# A nanobody against the FKBP-type domain of mouse FKBP6

The surface this nanobody covers is made of short helical stretches and their neighboring loops on the PPIase FKBP-type domain of mouse FKBP6, an inactive peptidyl-prolyl isomerase. Every structure here is computed, and each change in binding reflects a model's prediction for that variant's interface, not a measurement.

Target sequence: DASVLVKYSGYLEHMDKPFDSNCFRKTPRLMKLGEDITLWGMELGLLSMRKGELARFLFKPAYAYGTLGCPPLIPPNATVLFEIELIDFL

Starting nanobody: EVQLVESGGGLVQTGDSLRLSCAASGSLSGVYQVAWFRQAPGKQRELVARVFSSGMKQYADFAKVRFTISRDTAKQTVYLQMSSLRPEDTAVYYCAVEIRRRGYWGQGTQVTVSS

Backbone model:
């Protein structure tokens, strides 16, 4: 499995402020596919991307946090938007 | 259709370990995720750990080093191994599962960590 360097922001649908982001820290995050990436949608999205690509993904609950959500920030059955920049494959 | 019963909570001292168990009655066939949440007095319920059907795990920051979620599919049981417990870990711990887009929750088990 490959490792990736990414910058990302996750948003609840229709919200301007992210619930999760590494853009506030200037350092891209190193993540290992299959181990460090917790959302199925994010792993699938990253596998579809090329080095240097910036992409936006809309993840339905089945590809994100499901019916359980991630309280307090993410309610049940939430569709989420992720903006992901794939900096590099390692 | 599915009922969950947590056990293993109790009063312990700072630094102790505890293993929480969650026994399921009914079939867990088709499970998407199993998870532990907790709720301390006066606070909102928060994720502790989850494991998706793919095997991928997610931990809250406070739990990432000290807690481990696991499941025994044959026994239909979900575990939370907690180590290096601190007073701030005091909470009611809830087991939850999601099957076919429906969530099922246990009644919770109290964990109290004294200083």
């Amino acid at each position: 499995d490959a490792s990736v360097l990414v910058k990302y922001s996750g948003y609840l649908e229709h919200m301007d402020k992210p619930f999760d982001s590494n853009c506030f820290r200037k350092t891209p995050r190193l993540m290992k596919l299959g181990e460090d990436i917790t959302l199925w949608g994010m792993e699938l999205g990253l596998l579809s991307m090329r080095k240097g690509e910036l992409a936006r993904f809309l993840f339905k609950p089945a590809y994100a946090y499901g019916t359980l959500g991630c309280p307090p920030l993410i309610p049940p059955n939430a569709t989420v938007l992720f903006e992901i920049e794939l900096i590099d494959f390692l | 259709e599915v009922q969950l019963v947590e056990s293993g909570g109790g009063l312990v001292q700072t630094g102790d370990s505890l293993r929480l168990s969650c026994a399921a009655s009914g079939s867990l066939s088709g499970v998407y995720q199993v998870a532990w949440f907790r709720q301390a007095p006066g606070k909102q319920r928060e994720l502790v750990a989850r494991v998706f059907s793919s095997g991928m795990k997610q931990y809250a920051d406070f739990a990432k080093v000290r807690f481990t979620i696991s499941r025994d599919t044959a026994k239909q049981t979900v575990y939370l191994q907690m180590s290096s417990l601190r007073p701030e870990d005091t909470a009611v711990y809830y087991c939850a599962v999601e099957i076919r887009r429906r969530g099922y929750w246990g009644q919770g088990t109290q964990v109290t960590v004294s200083s």

Numbering is sequential along each chain, with no antibody scheme applied. Every replacement is in the binder, and each step is compared with the current lead, initially the starting nanobody.

## The CDRs and the target's helices

Step 1 pairs K57R in CDR2 with E98A in CDR3, giving what is likely a poorer binder. The model places neither this variant nor the start reliably on the target, so contacts cannot explain the difference.

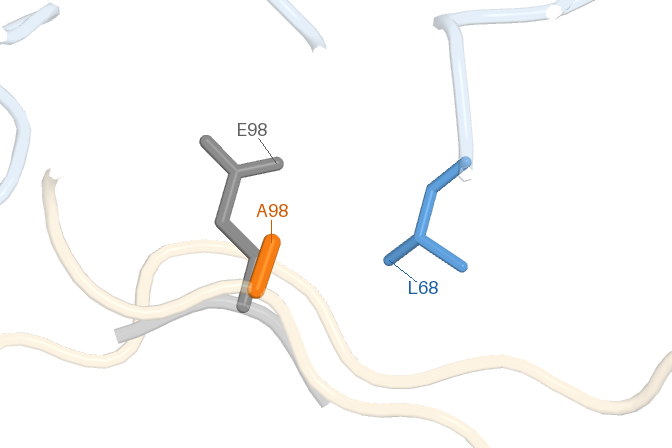
E98A near target L68, with the old binder laid onto the new pose; in all close-ups the old side chain is gray, the new one orange and the target blue. These views use one predicted model apiece and draw its polar contacts as dashes; a bond that most other predictions lack is treated as absent in the text.

In step 2, Q33W in CDR1 with F52W in CDR2 is predicted to favor binding strongly. A well-defined complex now appears. Binder W33 hydrogen-bonds to the backbone of target Y65 and rests against L68, while binder W52 lies across target T38, L39 and Y65. The broad indole rings plausibly suit this largely nonpolar patch, although the credit is shared. This variant becomes the current lead.

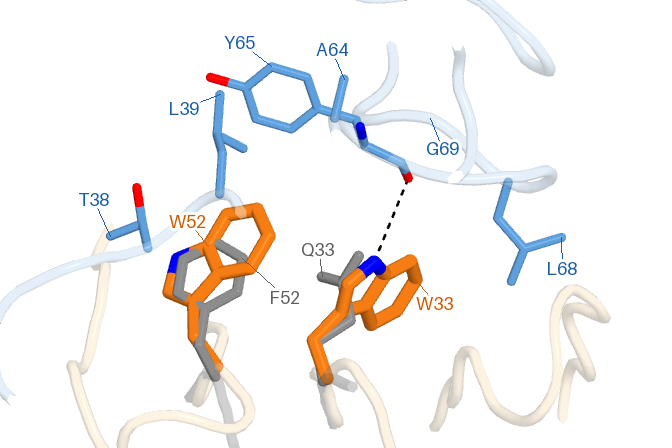
Q33W and F52W with target T38, L39, Y65 and L68, the old binder laid onto the new pose.

Step 3, Y32L in CDR1 with W52M, should make the binder stick much less tightly, going by the model. In the lead, binder Y32 nestles against target W40 and A64 and hydrogen-bonds to their backbone. Leucine cannot make those bonds, and methionine lacks the flat face that W52 offers target L39 and Y65. Either loss could explain why the binder no longer docks convincingly.

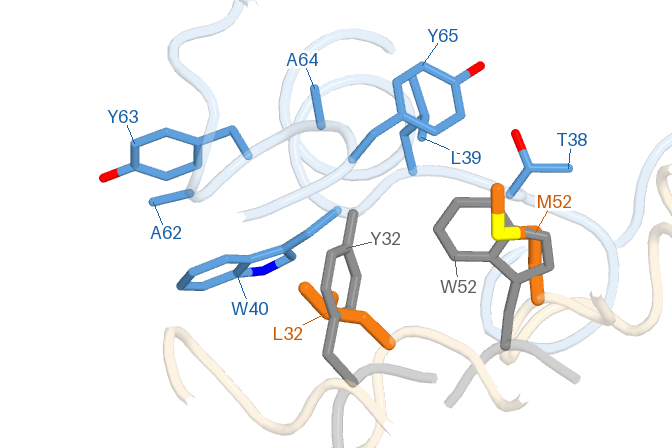
Y32L and W52M with target L39, W40, A64 and Y65.

## CDR2 and the target loop around D36

S54N, step 4, is expected to weaken the complex. Asparagine keeps the serine's hydrogen bond to the backbone of target I37 but loses its contact with E35. Elsewhere, binder Y32 stops leaning on target W40, binder W33 loses its bond to target Y65, and framework F37 leaves target C70. A small change seems to unsettle the wider fit.

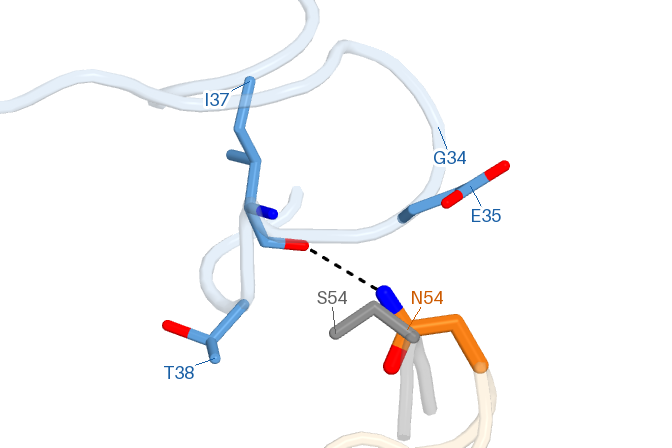
S54N with target E35 and I37.

Step 5 combines R50F and S54Q in CDR2, for what is likely a far poorer binder. In the lead, binder R50 touches target C70 and binder S54 holds the I37 backbone. With a rigid ring at one site and a longer amide at the other, the model finds no dependable arrangement, and the two effects cannot be separated.

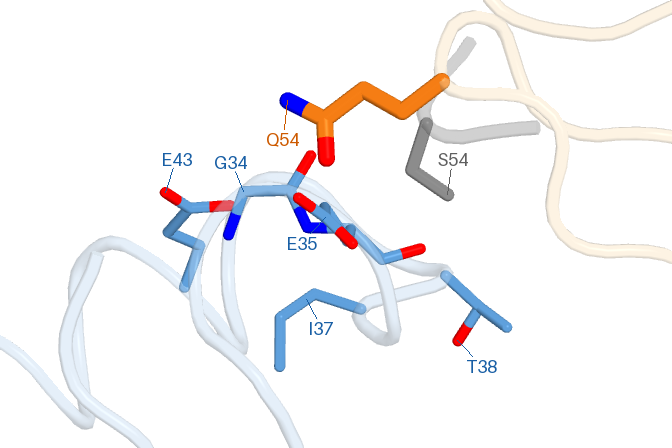
S54Q with target E35 and I37, the variant laid onto the earlier design's pose.

In step 6, Y32T with M56D is predicted to disfavor binding heavily, and the placement again becomes uncertain. Threonine is probably too short to reach the backbone that Y32 bonds to. Binder M56 lay against target D36 and T38, so an aspartate there may also be repelled by D36.

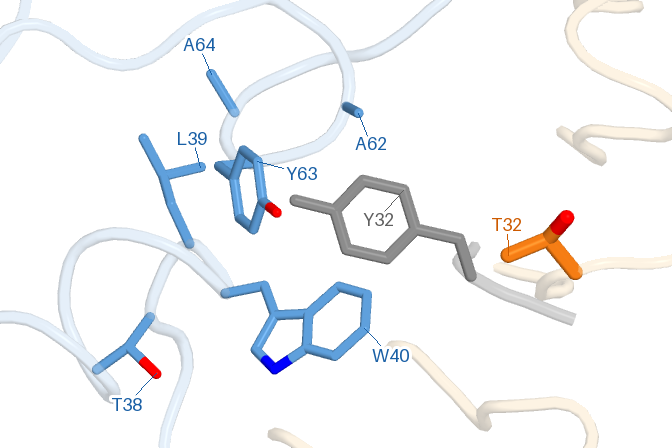
Y32T with target W40 and A64.

Put simply, M56A alone, step 7, makes the modelled binder stick more tightly. Alanine still touches target D36 and gives up T38. Fewer contacts need not mean a worse design: a flexible methionine may cost more to accommodate here than it returns. M56A joins the current lead.

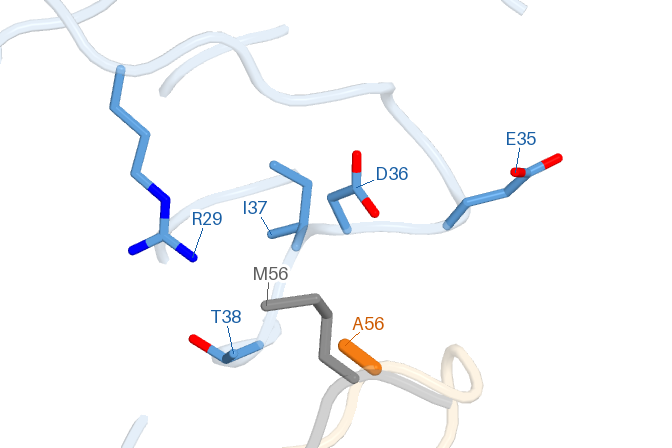
M56A with target D36 and T38.

Step 8, S53M with S54R, is expected to strengthen the complex. Binder position 53 trades a hydrogen bond to target W40 for nonpolar contact with it. Position 54 gives up the I37 backbone bond, and the arginine instead lies against target G34 and forms a salt bridge with E43. Methionine against an aromatic residue and a positive charge against an acid are both sensible matches, though neither is tested alone. Both are carried forward.

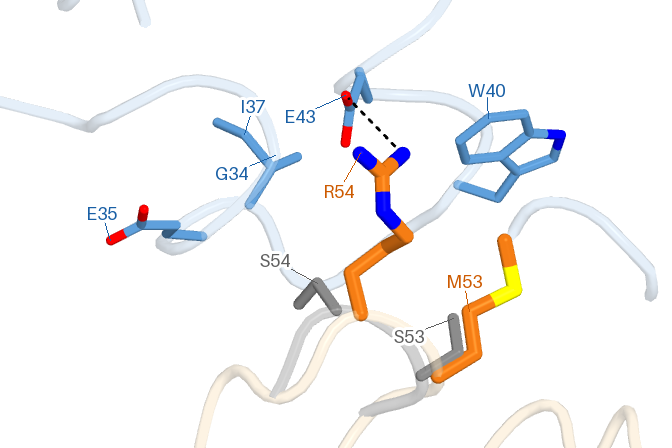
S53M and S54R with target G34, I37, W40 and E43.

Step 9 makes M53E and R54Y, likely a poorer binder than the new lead. Glutamate finds no lasting partner where methionine met target W40. Tyrosine does reach W40, but the G34 contact and the E43 salt bridge are gone, and the new aromatic contact apparently cannot make up for the combined losses.

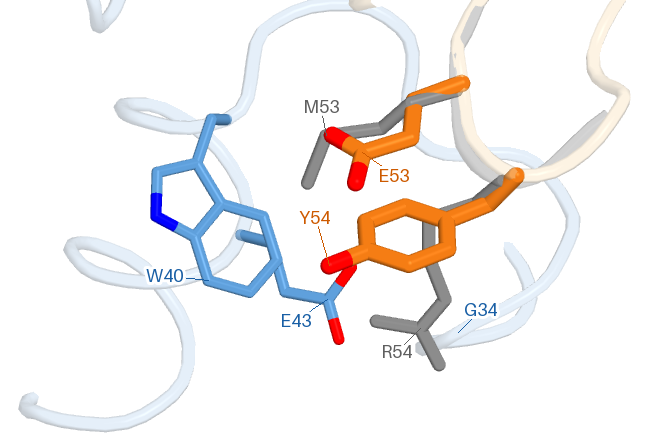
M53E and R54Y with target G34, W40 and E43.

In step 10, R50I with A56S disfavors binding in the prediction. Serine stays against target D36 and adds a hydrogen bond to the E35 backbone, while binder Q58 picks up target T38. Isoleucine, however, loses the arginine's contact with target C70 and makes no stable substitute. That is the visible loss, although the serine may have costs of its own.

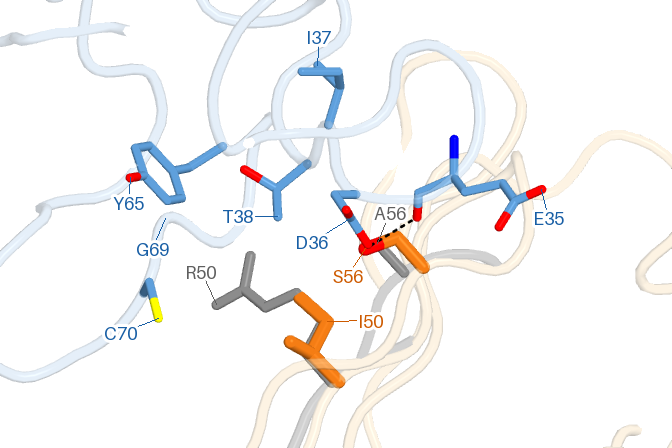
R50I and A56S with target E35, D36 and C70.

## CDR1 and the surface around target W40 and A64

Step 11, Y32T with R54S, is predicted to make the binder stick far less tightly. It removes the tyrosine's hold on target W40 and A64 along with the salt bridge to E43, and no reliable complex emerges. Earlier leads docked with serine at binder position 54, which casts more suspicion on the threonine.

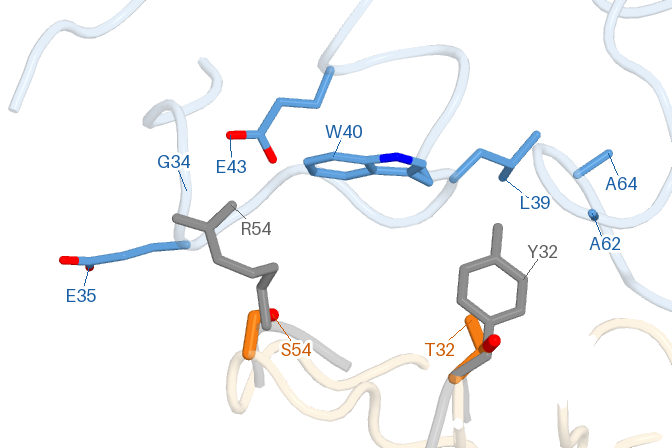
Y32T and R54S with target W40, E43 and A64, the variant laid onto the earlier design's pose.

Step 12 brings Y32F and, in CDR3, R101K, which together are expected to weaken the complex greatly. The binder still docks, with the phenylalanine against target W40, A62, Y63 and A64, but the tyrosine's backbone hydrogen bonds are gone. Lysine only grazes target A62 and T67, where arginine sat against A62. Binder W52 gains target A64 and binder R54 gains W40, without rescuing the result. The ring may preserve the pose while the hydroxyl secures it, though R101K could share the blame.

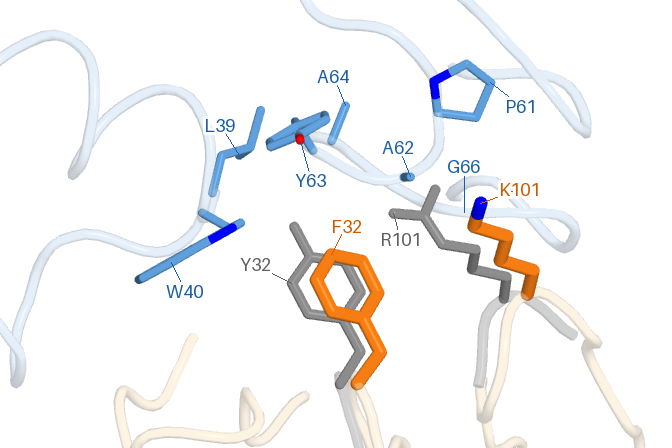
Y32F and R101K with target W40, A62, Y63 and A64.

Y32Q with A56S, step 13, likely gives a much poorer binder, with no settled position on the target. Glutamine can hydrogen-bond but has no ring to lay against target W40 and A64. Serine beside target D36 was compatible with docking in step 10, so position 32 is the likelier cause.

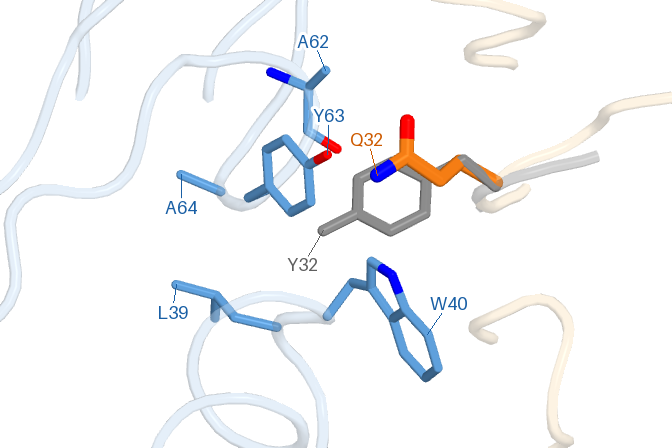
Y32Q with target W40 and A64, the variant laid onto the earlier design's pose.

In step 14, Y32N by itself is computed to disfavor binding strongly. Changing this residue alone is enough to lose a credible pose. A short amide probably cannot both cover target W40 and A64 and reach their backbone.

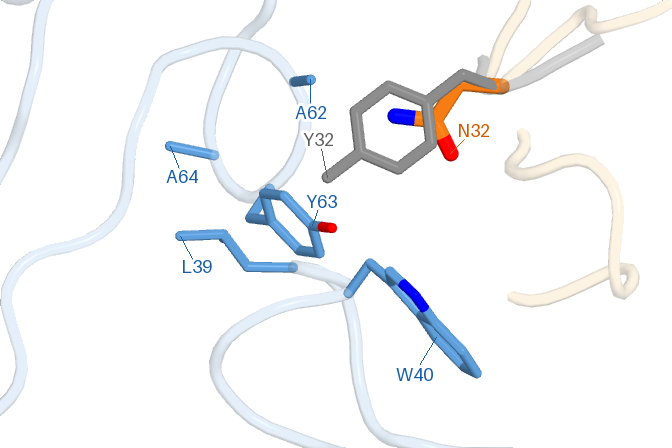
Y32N with target W40 and A64, the variant laid onto the earlier design's pose.

Step 15, Y32R, makes the modelled binder stick much less tightly and leaves its placement unresolved. Arginine has length and hydrogen-bond donors, but it is charged and flexible, so reach alone seems insufficient beside target W40 and A64.

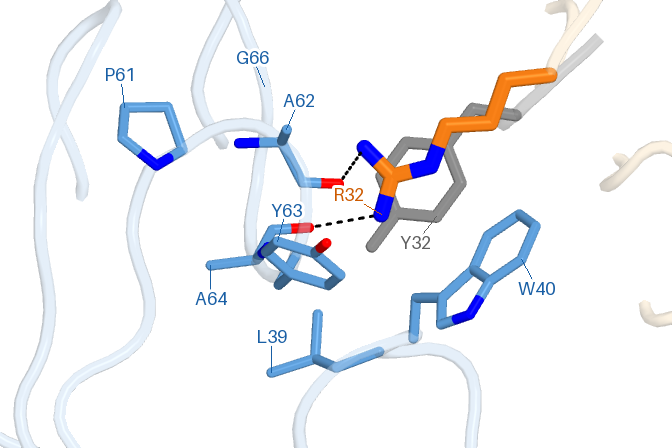
Y32R with target W40 and A64.

Step 16 restores the starting residues with W33Q and W52F, and is expected to weaken the complex greatly. Glutamine keeps the bond to the target Y65 backbone and the L68 contact. Phenylalanine keeps target T38 and L39 but loses Y65. Meanwhile binder Y32 slips off target W40 and A64, retaining its A64 backbone bond while touching and bonding to A62, and binder F37 gains target L68. The tryptophan pair may therefore help seat Y32 as well as make its own contacts.

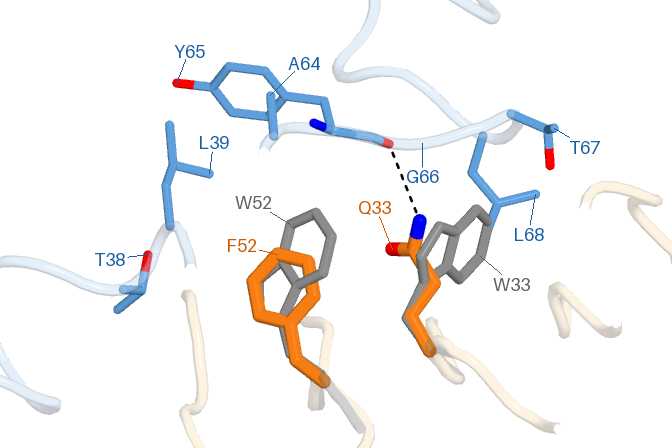
W33Q and W52F with target T38, L39, Y65 and L68, the old binder laid onto the new pose.

Y32D, step 17, is likely a far poorer binder, and the model cannot place it with confidence. Aspartate removes the ring and offers a negative charge to the largely nonpolar surface of target W40 and A64, presumably a poor exchange.

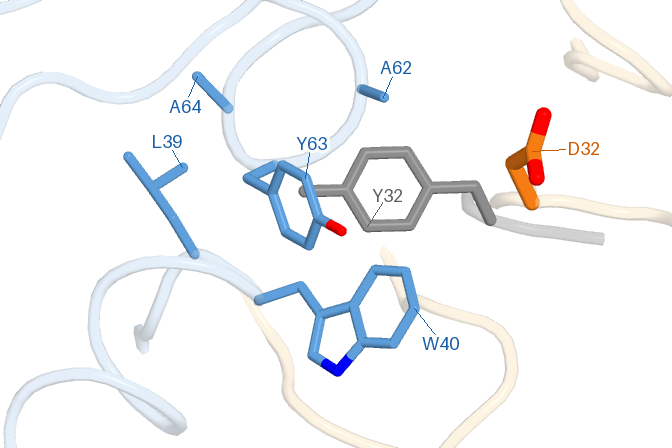
Y32D with target W40 and A64.

## What this surface asks of a binder

The best design is the lead from step 8, carrying Q33W, F52W, S53M, S54R and M56A. It is predicted to bind far better than the start, with moderate confidence in the modelled interface.

Final nanobody: EVQLVESGGGLVQTGDSLRLSCAASGSLSGVYWVAWFRQAPGKQRELVARVWMRGAKQYADFAKVRFTISRDTAKQTVYLQMSSLRPEDTAVYYCAVEIRRRGYWGQGTQVTVSS

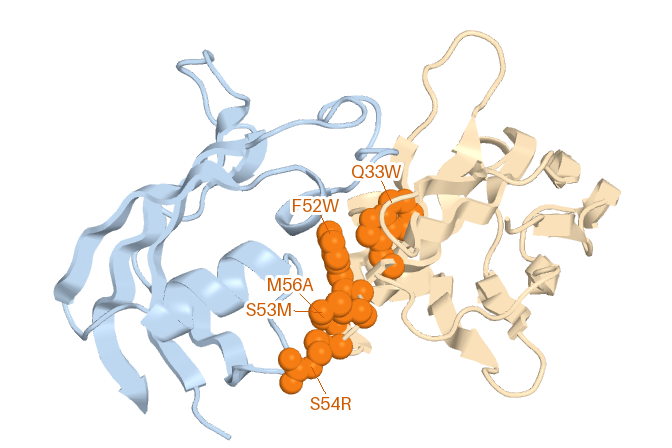
The whole final complex, with the target pale blue, the binder pale orange and side chains that differ from the start as orange spheres.

The predictions favor an aromatic center. Binder Y32 supplies a ring against target W40 and A64 and a hydroxyl able to bond to backbone, and every variant that replaces it fares much worse. Tryptophans at binder positions 33 and 52 are favored as a pair, covering target T38, L39, Y65 and L68.

Along CDR2, the predictions favor methionine at 53 against target W40 together with arginine at 54 for target E43, and a small alanine at 56 beside target D36. They also support keeping binder R50 against target C70 and R101 against target A62, though neither is changed alone.

Binder E98 and G103 hydrogen-bond to target T67, with E98 also reaching the L68 backbone. Framework F37, Q44, L47 and W105 cover target L68 and C70 through P72. These contacts complete the modelled interface, but their individual importance is untested.

The predictions argue most clearly against giving up Y32 or shrinking the tryptophan pair. More tentatively, they disfavor acidic side chains at binder positions 53 and 56, and amides at 54.